# Fitting a nanobody to a Toprim domain-containing protein

How can a binder cover greasy side chains without stranding the charges beside them? This site on a Toprim domain-containing protein from Desulfurobacterium poses that problem: its largely helical surface mixes aromatic and aliphatic residues with carboxylates, which are costly to remove from water.

Target sequence: MEREKQRKLKLWLMELKNFINRTENTIIVVEGKRDKIALKKFGIDRVYPLKGKGFHDFAQILSDEIKPQSIILITDFDPEGEIIFQKLQKIFSRYNLPIDTSFREELRKTGIKFVEEIPKRIFK

Starting nanobody: QVQLVESGGGLVQPRGSLRLSCAASGFTFSLYIMSWYRQAPGKEREMVSTISYLGFFTNYSDSVKGRFTISRDNAKNTVYLHMNSLKPEDTAVYYCNARNNRGNPWGQGTQVTVSS

In silico complex, binder last:
């Protein structure tokens, strides 16, 4: 069971990195700095933490300046992370931002509760 | 021009097998999640199966789990649904769907009829 969840997590990372490499301007939005640090350990660099940002202000910057081809929303699976996810979807949709929710859905199937746990689960 | 074209439907006897194909054009196929939906007469359209960008993650409704297999060939821009152990309850129009952050196109559907 834990071995299978680790395998799914490795496959999830492979698909995520492949998707980023096949697009020219994909960004990943996470809750905080620890999540960004966790993903950087796997060479995933275009990660933007939400902490310290107004969601509408951030959406404006994404829409006007960064103009990403895809935005991958990955928040934690605790109750607060679920609320943040729903709020971001609504706000970013109002700005016509190109949101991807599929990577978060697949990450849930790996048994991860917190994004920052990914390195510990992969490296043991 | 974005296009999804289903094929492979038809009349089949119970416990038989059928393979549906959906050919995609007009968009970058490997950047879309592909899905099969179905709609029986008098019922709402329901999800049958989904497949991730590289095919590493698949999902199935409980009613088809263990009997149907979704796969994709990104070199041929085609998604497949292999249906085994078919039941009369599987009778429906089957639709191909592609989804990403910019679009959600649908095919016109292919009829699958399982005789009772």

All structures and binding changes here are computed predictions, not laboratory observations. Numbering is sequential along each chain, following no antibody scheme. Each edit is made to the best binder so far, called the parent sequence.

## Ile33 to Phe

The binder's Ile33, in CDR1, rests against target Ser102. Does Phe here make the nanobody stickier?

No, it is predicted to be less sticky. No reliable bound arrangement emerges, so contacts cannot explain the loss.

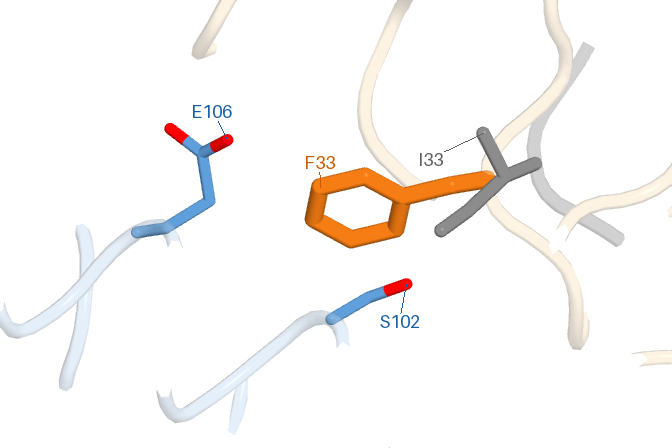
Ile33 to Phe beside target Ser102 and Glu106, with the old side chain gray, the new one orange and target residues blue. Dashes in these pictures mark polar contacts in a single prediction; some don't hold up in repeat predictions, and the text doesn't count them.

## Tyr53 to Val

Tyr53, in CDR2, lies against target Phe19 and Phe103 and hydrogen-bonds to Asp100 and Ser102. What is Val likely to do to binding?

It is predicted to diminish it greatly. The design cannot be placed with confidence. Valine presumably lacks the reach and hydroxyl to serve both aromatic and polar partners.

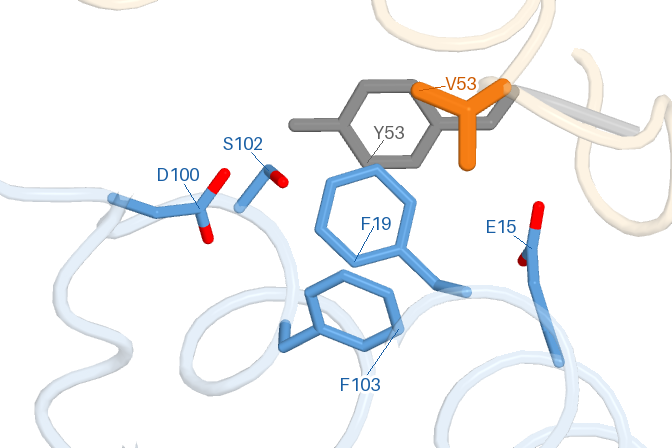
Tyr53 to Val, with target Phe19, Asp100, Ser102 and Phe103.

## Tyr53 to Lys

True or false: replacing that same ring with Lys, near target Asp100, would favor binding.

False; predicted binding falls sharply. The bound geometry is uncertain, but a complementary charge seems a poor substitute for aromatic packing.

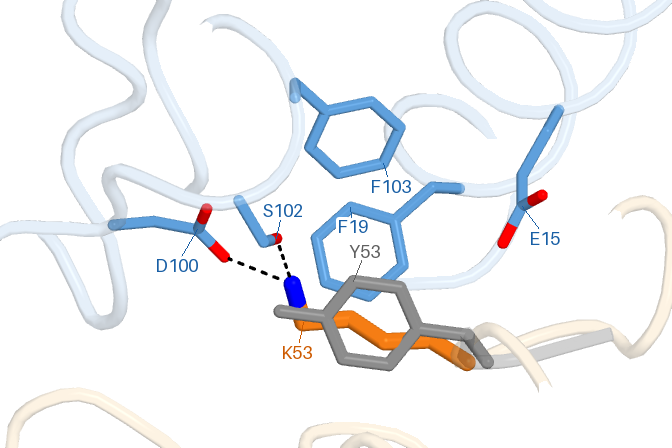
Tyr53 to Lys, with target Phe19, Asp100 and Phe103.

## Phe57 to Tyr

Phe57, in CDR2, touches target Trp12 and Glu106. Following an edit to Tyr, how does the design compare with the parent sequence?

It is predicted to bind far worse and has no dependable placement. The added hydroxyl may find too little room, or be buried without a partner.

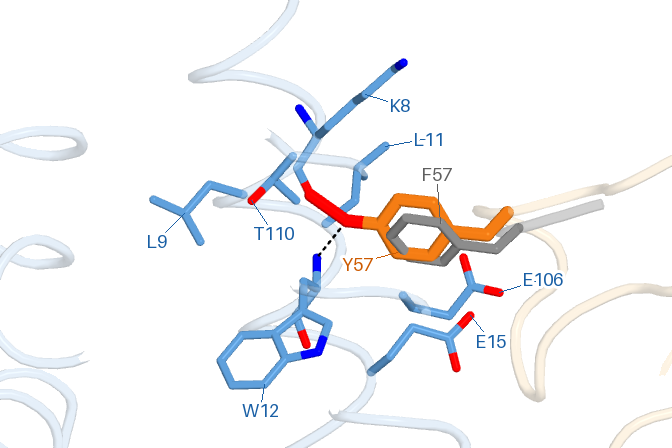
Phe57 to Tyr, with target Leu11, Trp12, Glu15 and Glu106.

## Phe56 to Leu

Phe56, in CDR2, covers target Leu11, Met14 and Glu15, and its backbone hydrogen-bonds to Glu15. Is weaker binding expected with Leu?

Yes, much weaker binding is predicted. No convincing complex emerges; perhaps this surface needs a broad, flat ring as well as hydrophobicity.

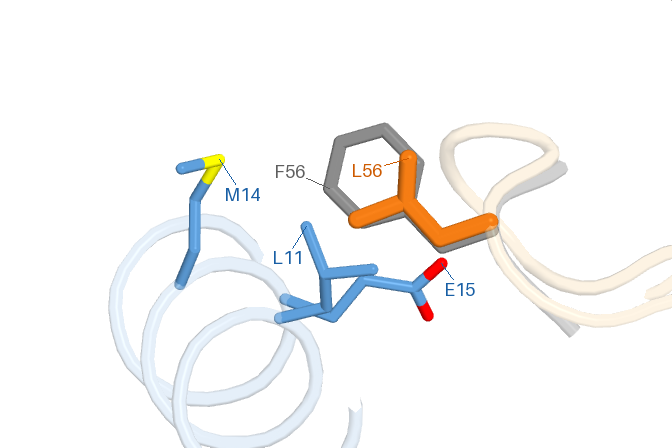
Phe56 to Leu, with target Leu11, Met14 and Glu15.

## Phe57 to Met

True or false: with Met replacing Phe57 against target Trp12 and Glu106, the design no longer binds as well as the parent sequence.

False; it is predicted to bind better, and the edit carries forward. Met57 keeps both partners and adds target Leu11, Glu15 and Phe103, probably because a flexible chain fits where rigid rings cannot. Binder Tyr53 gains a backbone hydrogen bond to target Glu15, though some contacts lapse, including binder Ser30's bond to target Arg22.

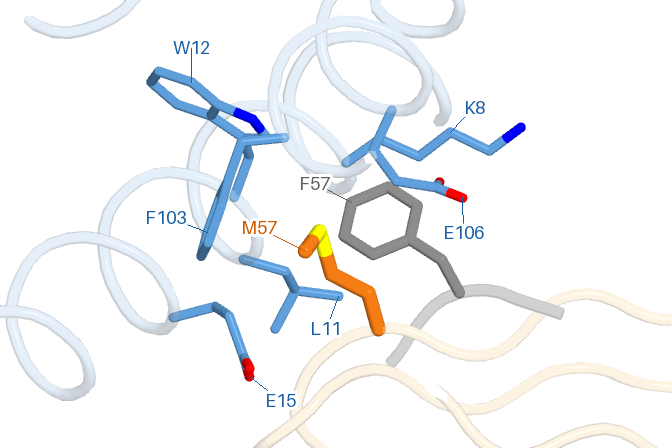
Phe57 to Met, with target Leu11, Trp12, Glu15, Phe103 and Glu106.

## Phe56 to Asp

Binder Phe56 now lies over target Met14, Glu15 and Asn18. Does Asp make the design stickier?

No, far less sticky in the prediction, with no trustworthy bound structure. Losing the ring and bringing negative charge near target Glu15 could both contribute.

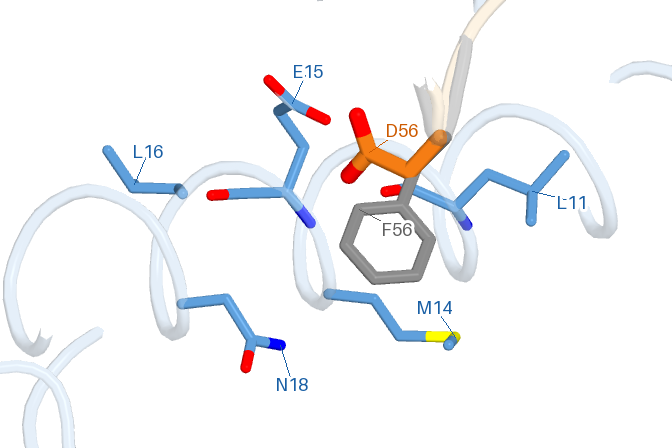
Phe56 to Asp, laid onto the earlier design's pose, with target Met14, Glu15 and Asn18.

## Ile33 to Leu

Binder Ile33 still touches target Ser102. What is its isomer Leu likely to do to binding?

It is expected to diminish it severely. Leu33 still meets that serine, but binder Ser52 loses its packing against target Glu15, and binder Met57 loses target Leu11. The moved branch may shift CDR2, though these small changes hardly explain so large a drop.

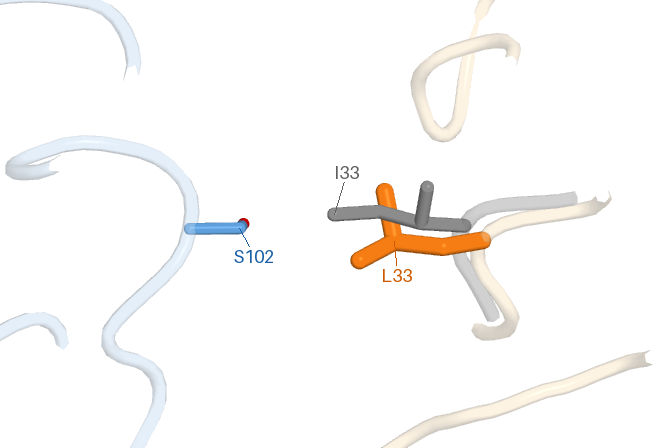
Ile33 to Leu, with target Ser102.

## Ile33 to Phe, alongside Met57

True or false: with Met57 in the parent sequence, replacing Ile33 with Phe beside target Ser102 would favor binding.

True, according to the prediction, and the edit is kept. Phe33 reaches target Glu106 as well as Ser102, and binder Arg99 gains a hydrogen bond to that serine. The same edit fares worse alongside Phe57, so its value depends on position 57, where methionine may leave the new ring room to settle.

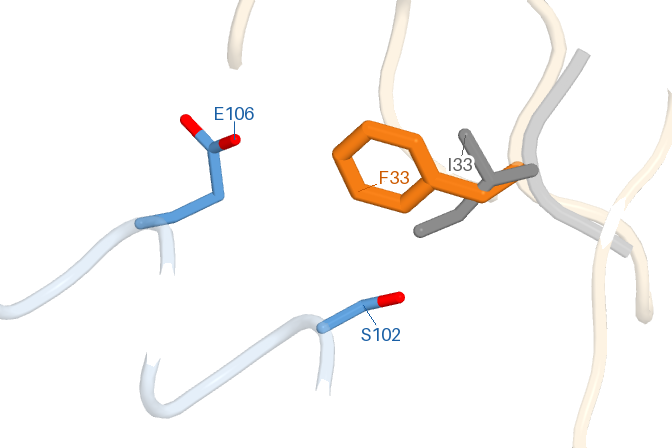
Ile33 to Phe, with target Ser102 and Glu106.

## Phe56 to Asn

Following an edit of Phe56 to Asn, over target Met14, Glu15 and Asn18, how does binding compare with the parent sequence?

It is computed to be far worse, and the complex is unresolved. Asn is neutral, so charge alone cannot explain this position's sensitivity. Leu, Asp and Asn all lack the ring, the likelier common cause.

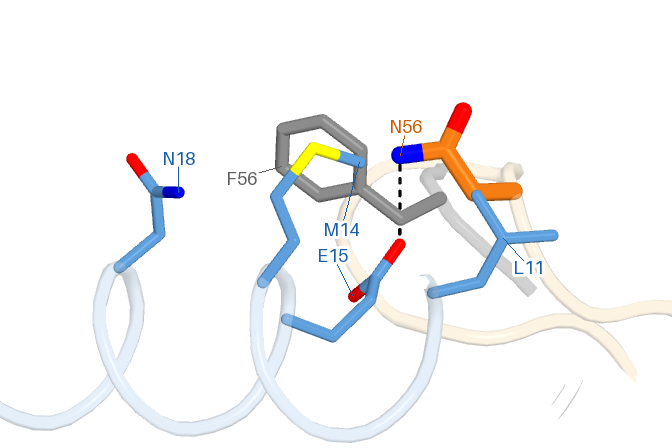
Phe56 to Asn, with target Met14, Glu15 and Asn18.

## Arg99 to Ile

Arg99, in CDR3, hydrogen-bonds to target Ser102 and forms a salt bridge with Glu105. Is weaker binding predicted with Ile?

Yes, weaker binding is expected. Binder Ile99 only grazes the serine, and binder Asn101 loses contact with target Ser70, Pro98 and Ile99. Arginine's length and charge apparently suit this polar patch and may steady the loop.

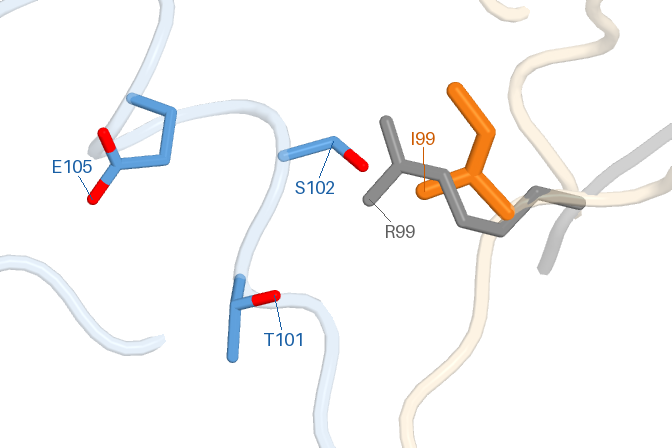
Arg99 to Ile, with target Thr101, Ser102 and Glu105.

## Asn59 to Tyr

Asn59, in CDR2, hydrogen-bonds to target Glu106 and leans on Lys109. True or false: with Tyr here, the design no longer matches the parent sequence in binding.

True, it is predicted to bind less well. Tyr59 keeps a bond to the glutamate but leaves the lysine, while binder Arg99 and Asn101 lose hydrogen bonds to target Ser102 and Ser70, respectively. The extra bulk may nudge the nanobody out of position.

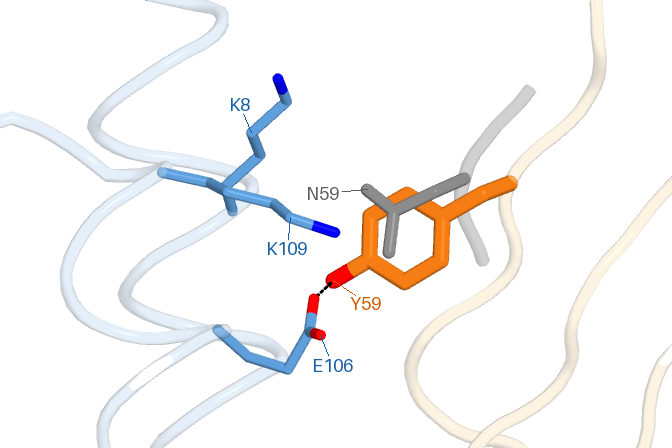
Asn59 to Tyr, with target Lys8, Glu106 and Lys109.

## Asn101 to Trp

Asn101, in CDR3, hydrogen-bonds to target Ser70 and the backbone of Gln69, and touches target Pro98 and Ile99. Does Trp make the binder stickier?

Yes, it is predicted to be far stickier, and this design becomes the parent sequence. Trp101 spreads across target Ser70, Pro98, Ile99 and Asp100. Its broad indole plausibly buries enough surface to outweigh the lost hydrogen bonds, which often add little where water competes for them.

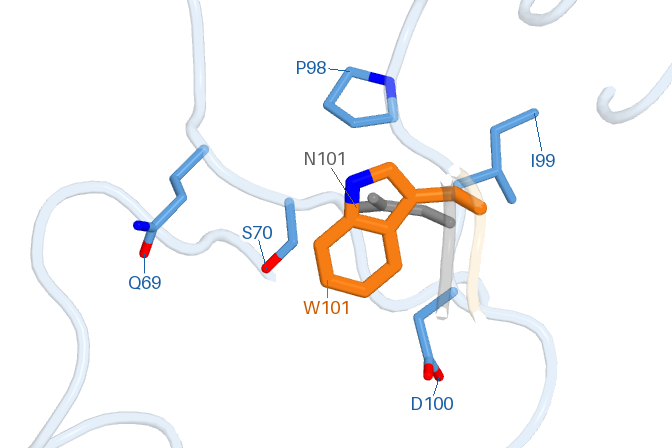
Asn101 to Trp, with target Gln69, Ser70, Pro98, Ile99 and Asp100.

## Gly55 to Leu

Gly55, in CDR2, makes only glancing contact with target Glu15. What is Leu likely to do to binding?

It is predicted to diminish it drastically, with no credible bound arrangement. Glycine permits backbone angles that other residues resist, so leucine may distort the turn or simply crowd the target helix.

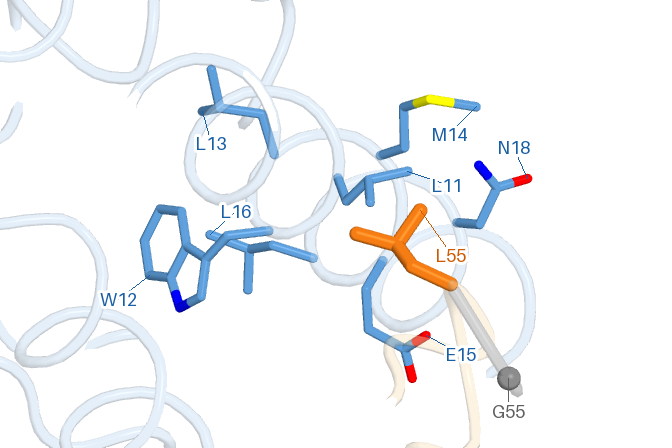
Gly55 to Leu, laid onto the earlier design's pose, with target Leu11, Met14, Glu15 and Asn18.

## Tyr53 to Arg

Binder Tyr53 now nestles against target Phe19, Asp100 and Phe103, hydrogen-bonding to Asp100 and, through its backbone, to Glu15. True or false: Arg would favor binding.

False; modelled binding is far weaker. Arg53 keeps the backbone bond and both phenylalanine contacts, forms a salt bridge with target Asp100 and bonds to Ser102. Yet binder Leu54 loses target Phe19 and Arg22, and binder Phe56 loses target Asn18. As with Val and Lys, the missing ring seems decisive, perhaps because it seats the surrounding loop.

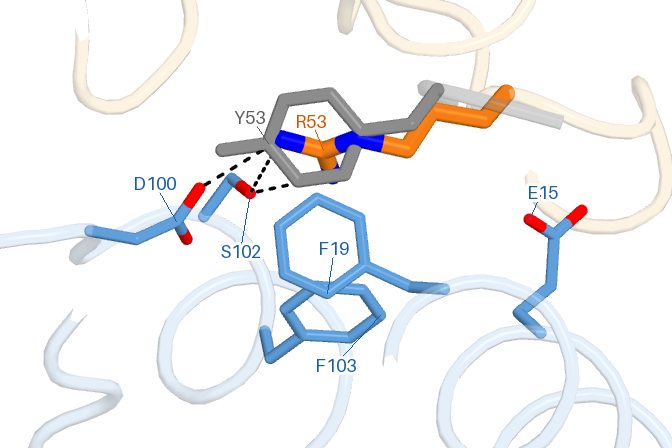
Tyr53 to Arg, with target Glu15, Phe19, Asp100, Ser102 and Phe103.

## Phe33 to Asn

Binder Phe33 spans target Ser102 and Glu106. Following an edit to Asn, how does the design compare with the parent sequence?

It is predicted to bind much worse, with its placement in doubt. Despite the polar neighbors, a well-fitted nonpolar shape appears to matter more here than hydrogen-bonding ability.

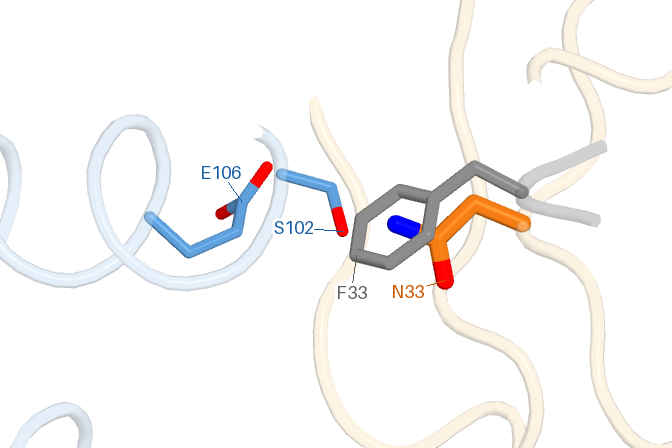
Phe33 to Asn, with target Ser102 and Glu106.

## What this target wants

The best design combines Phe57 to Met, Ile33 to Phe and Asn101 to Trp, and is predicted to bind far better than the starting nanobody, with a confidently modelled interface.

Its sequence: QVQLVESGGGLVQPRGSLRLSCAASGFTFSLYFMSWYRQAPGKEREMVSTISYLGFMTNYSDSVKGRFTISRDNAKNTVYLHMNSLKPEDTAVYYCNARNWRGNPWGQGTQVTVSS

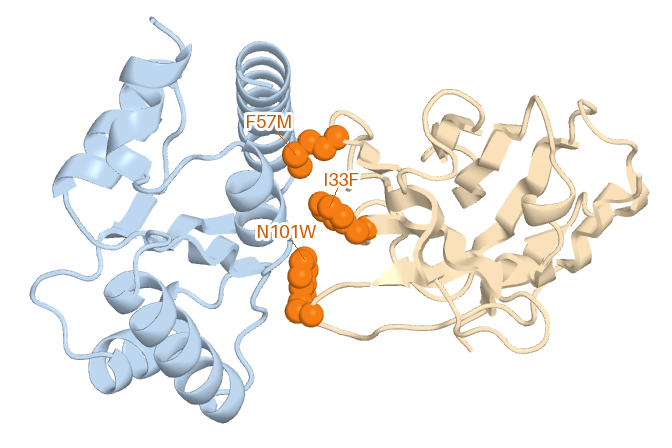
The final complex, with the target pale blue, the binder pale orange and side chains differing from the start as orange spheres.

The predictions favor a CDR2 that surrounds target Glu15 with hydrogen bonds, from binder Ser52 and the backbones of Tyr53, Leu54 and Phe56, while covering the greasy residues nearby. That loop does best with tyrosine at 53, glycine at 55, a phenyl ring at 56 and flexible methionine at 57. Around it, they favor binder Phe33 paired with Met57, compact polar Asn59, positive Arg99 facing target Glu105, and broad Trp101 over target Pro98 and Ile99.

They disfavor removing the binder's rings at 53 and 56, adding bulk at 55 or 59, and giving up close packing merely to pair a charge. An edit that fares poorly can still deserve another try once a nearby position changes.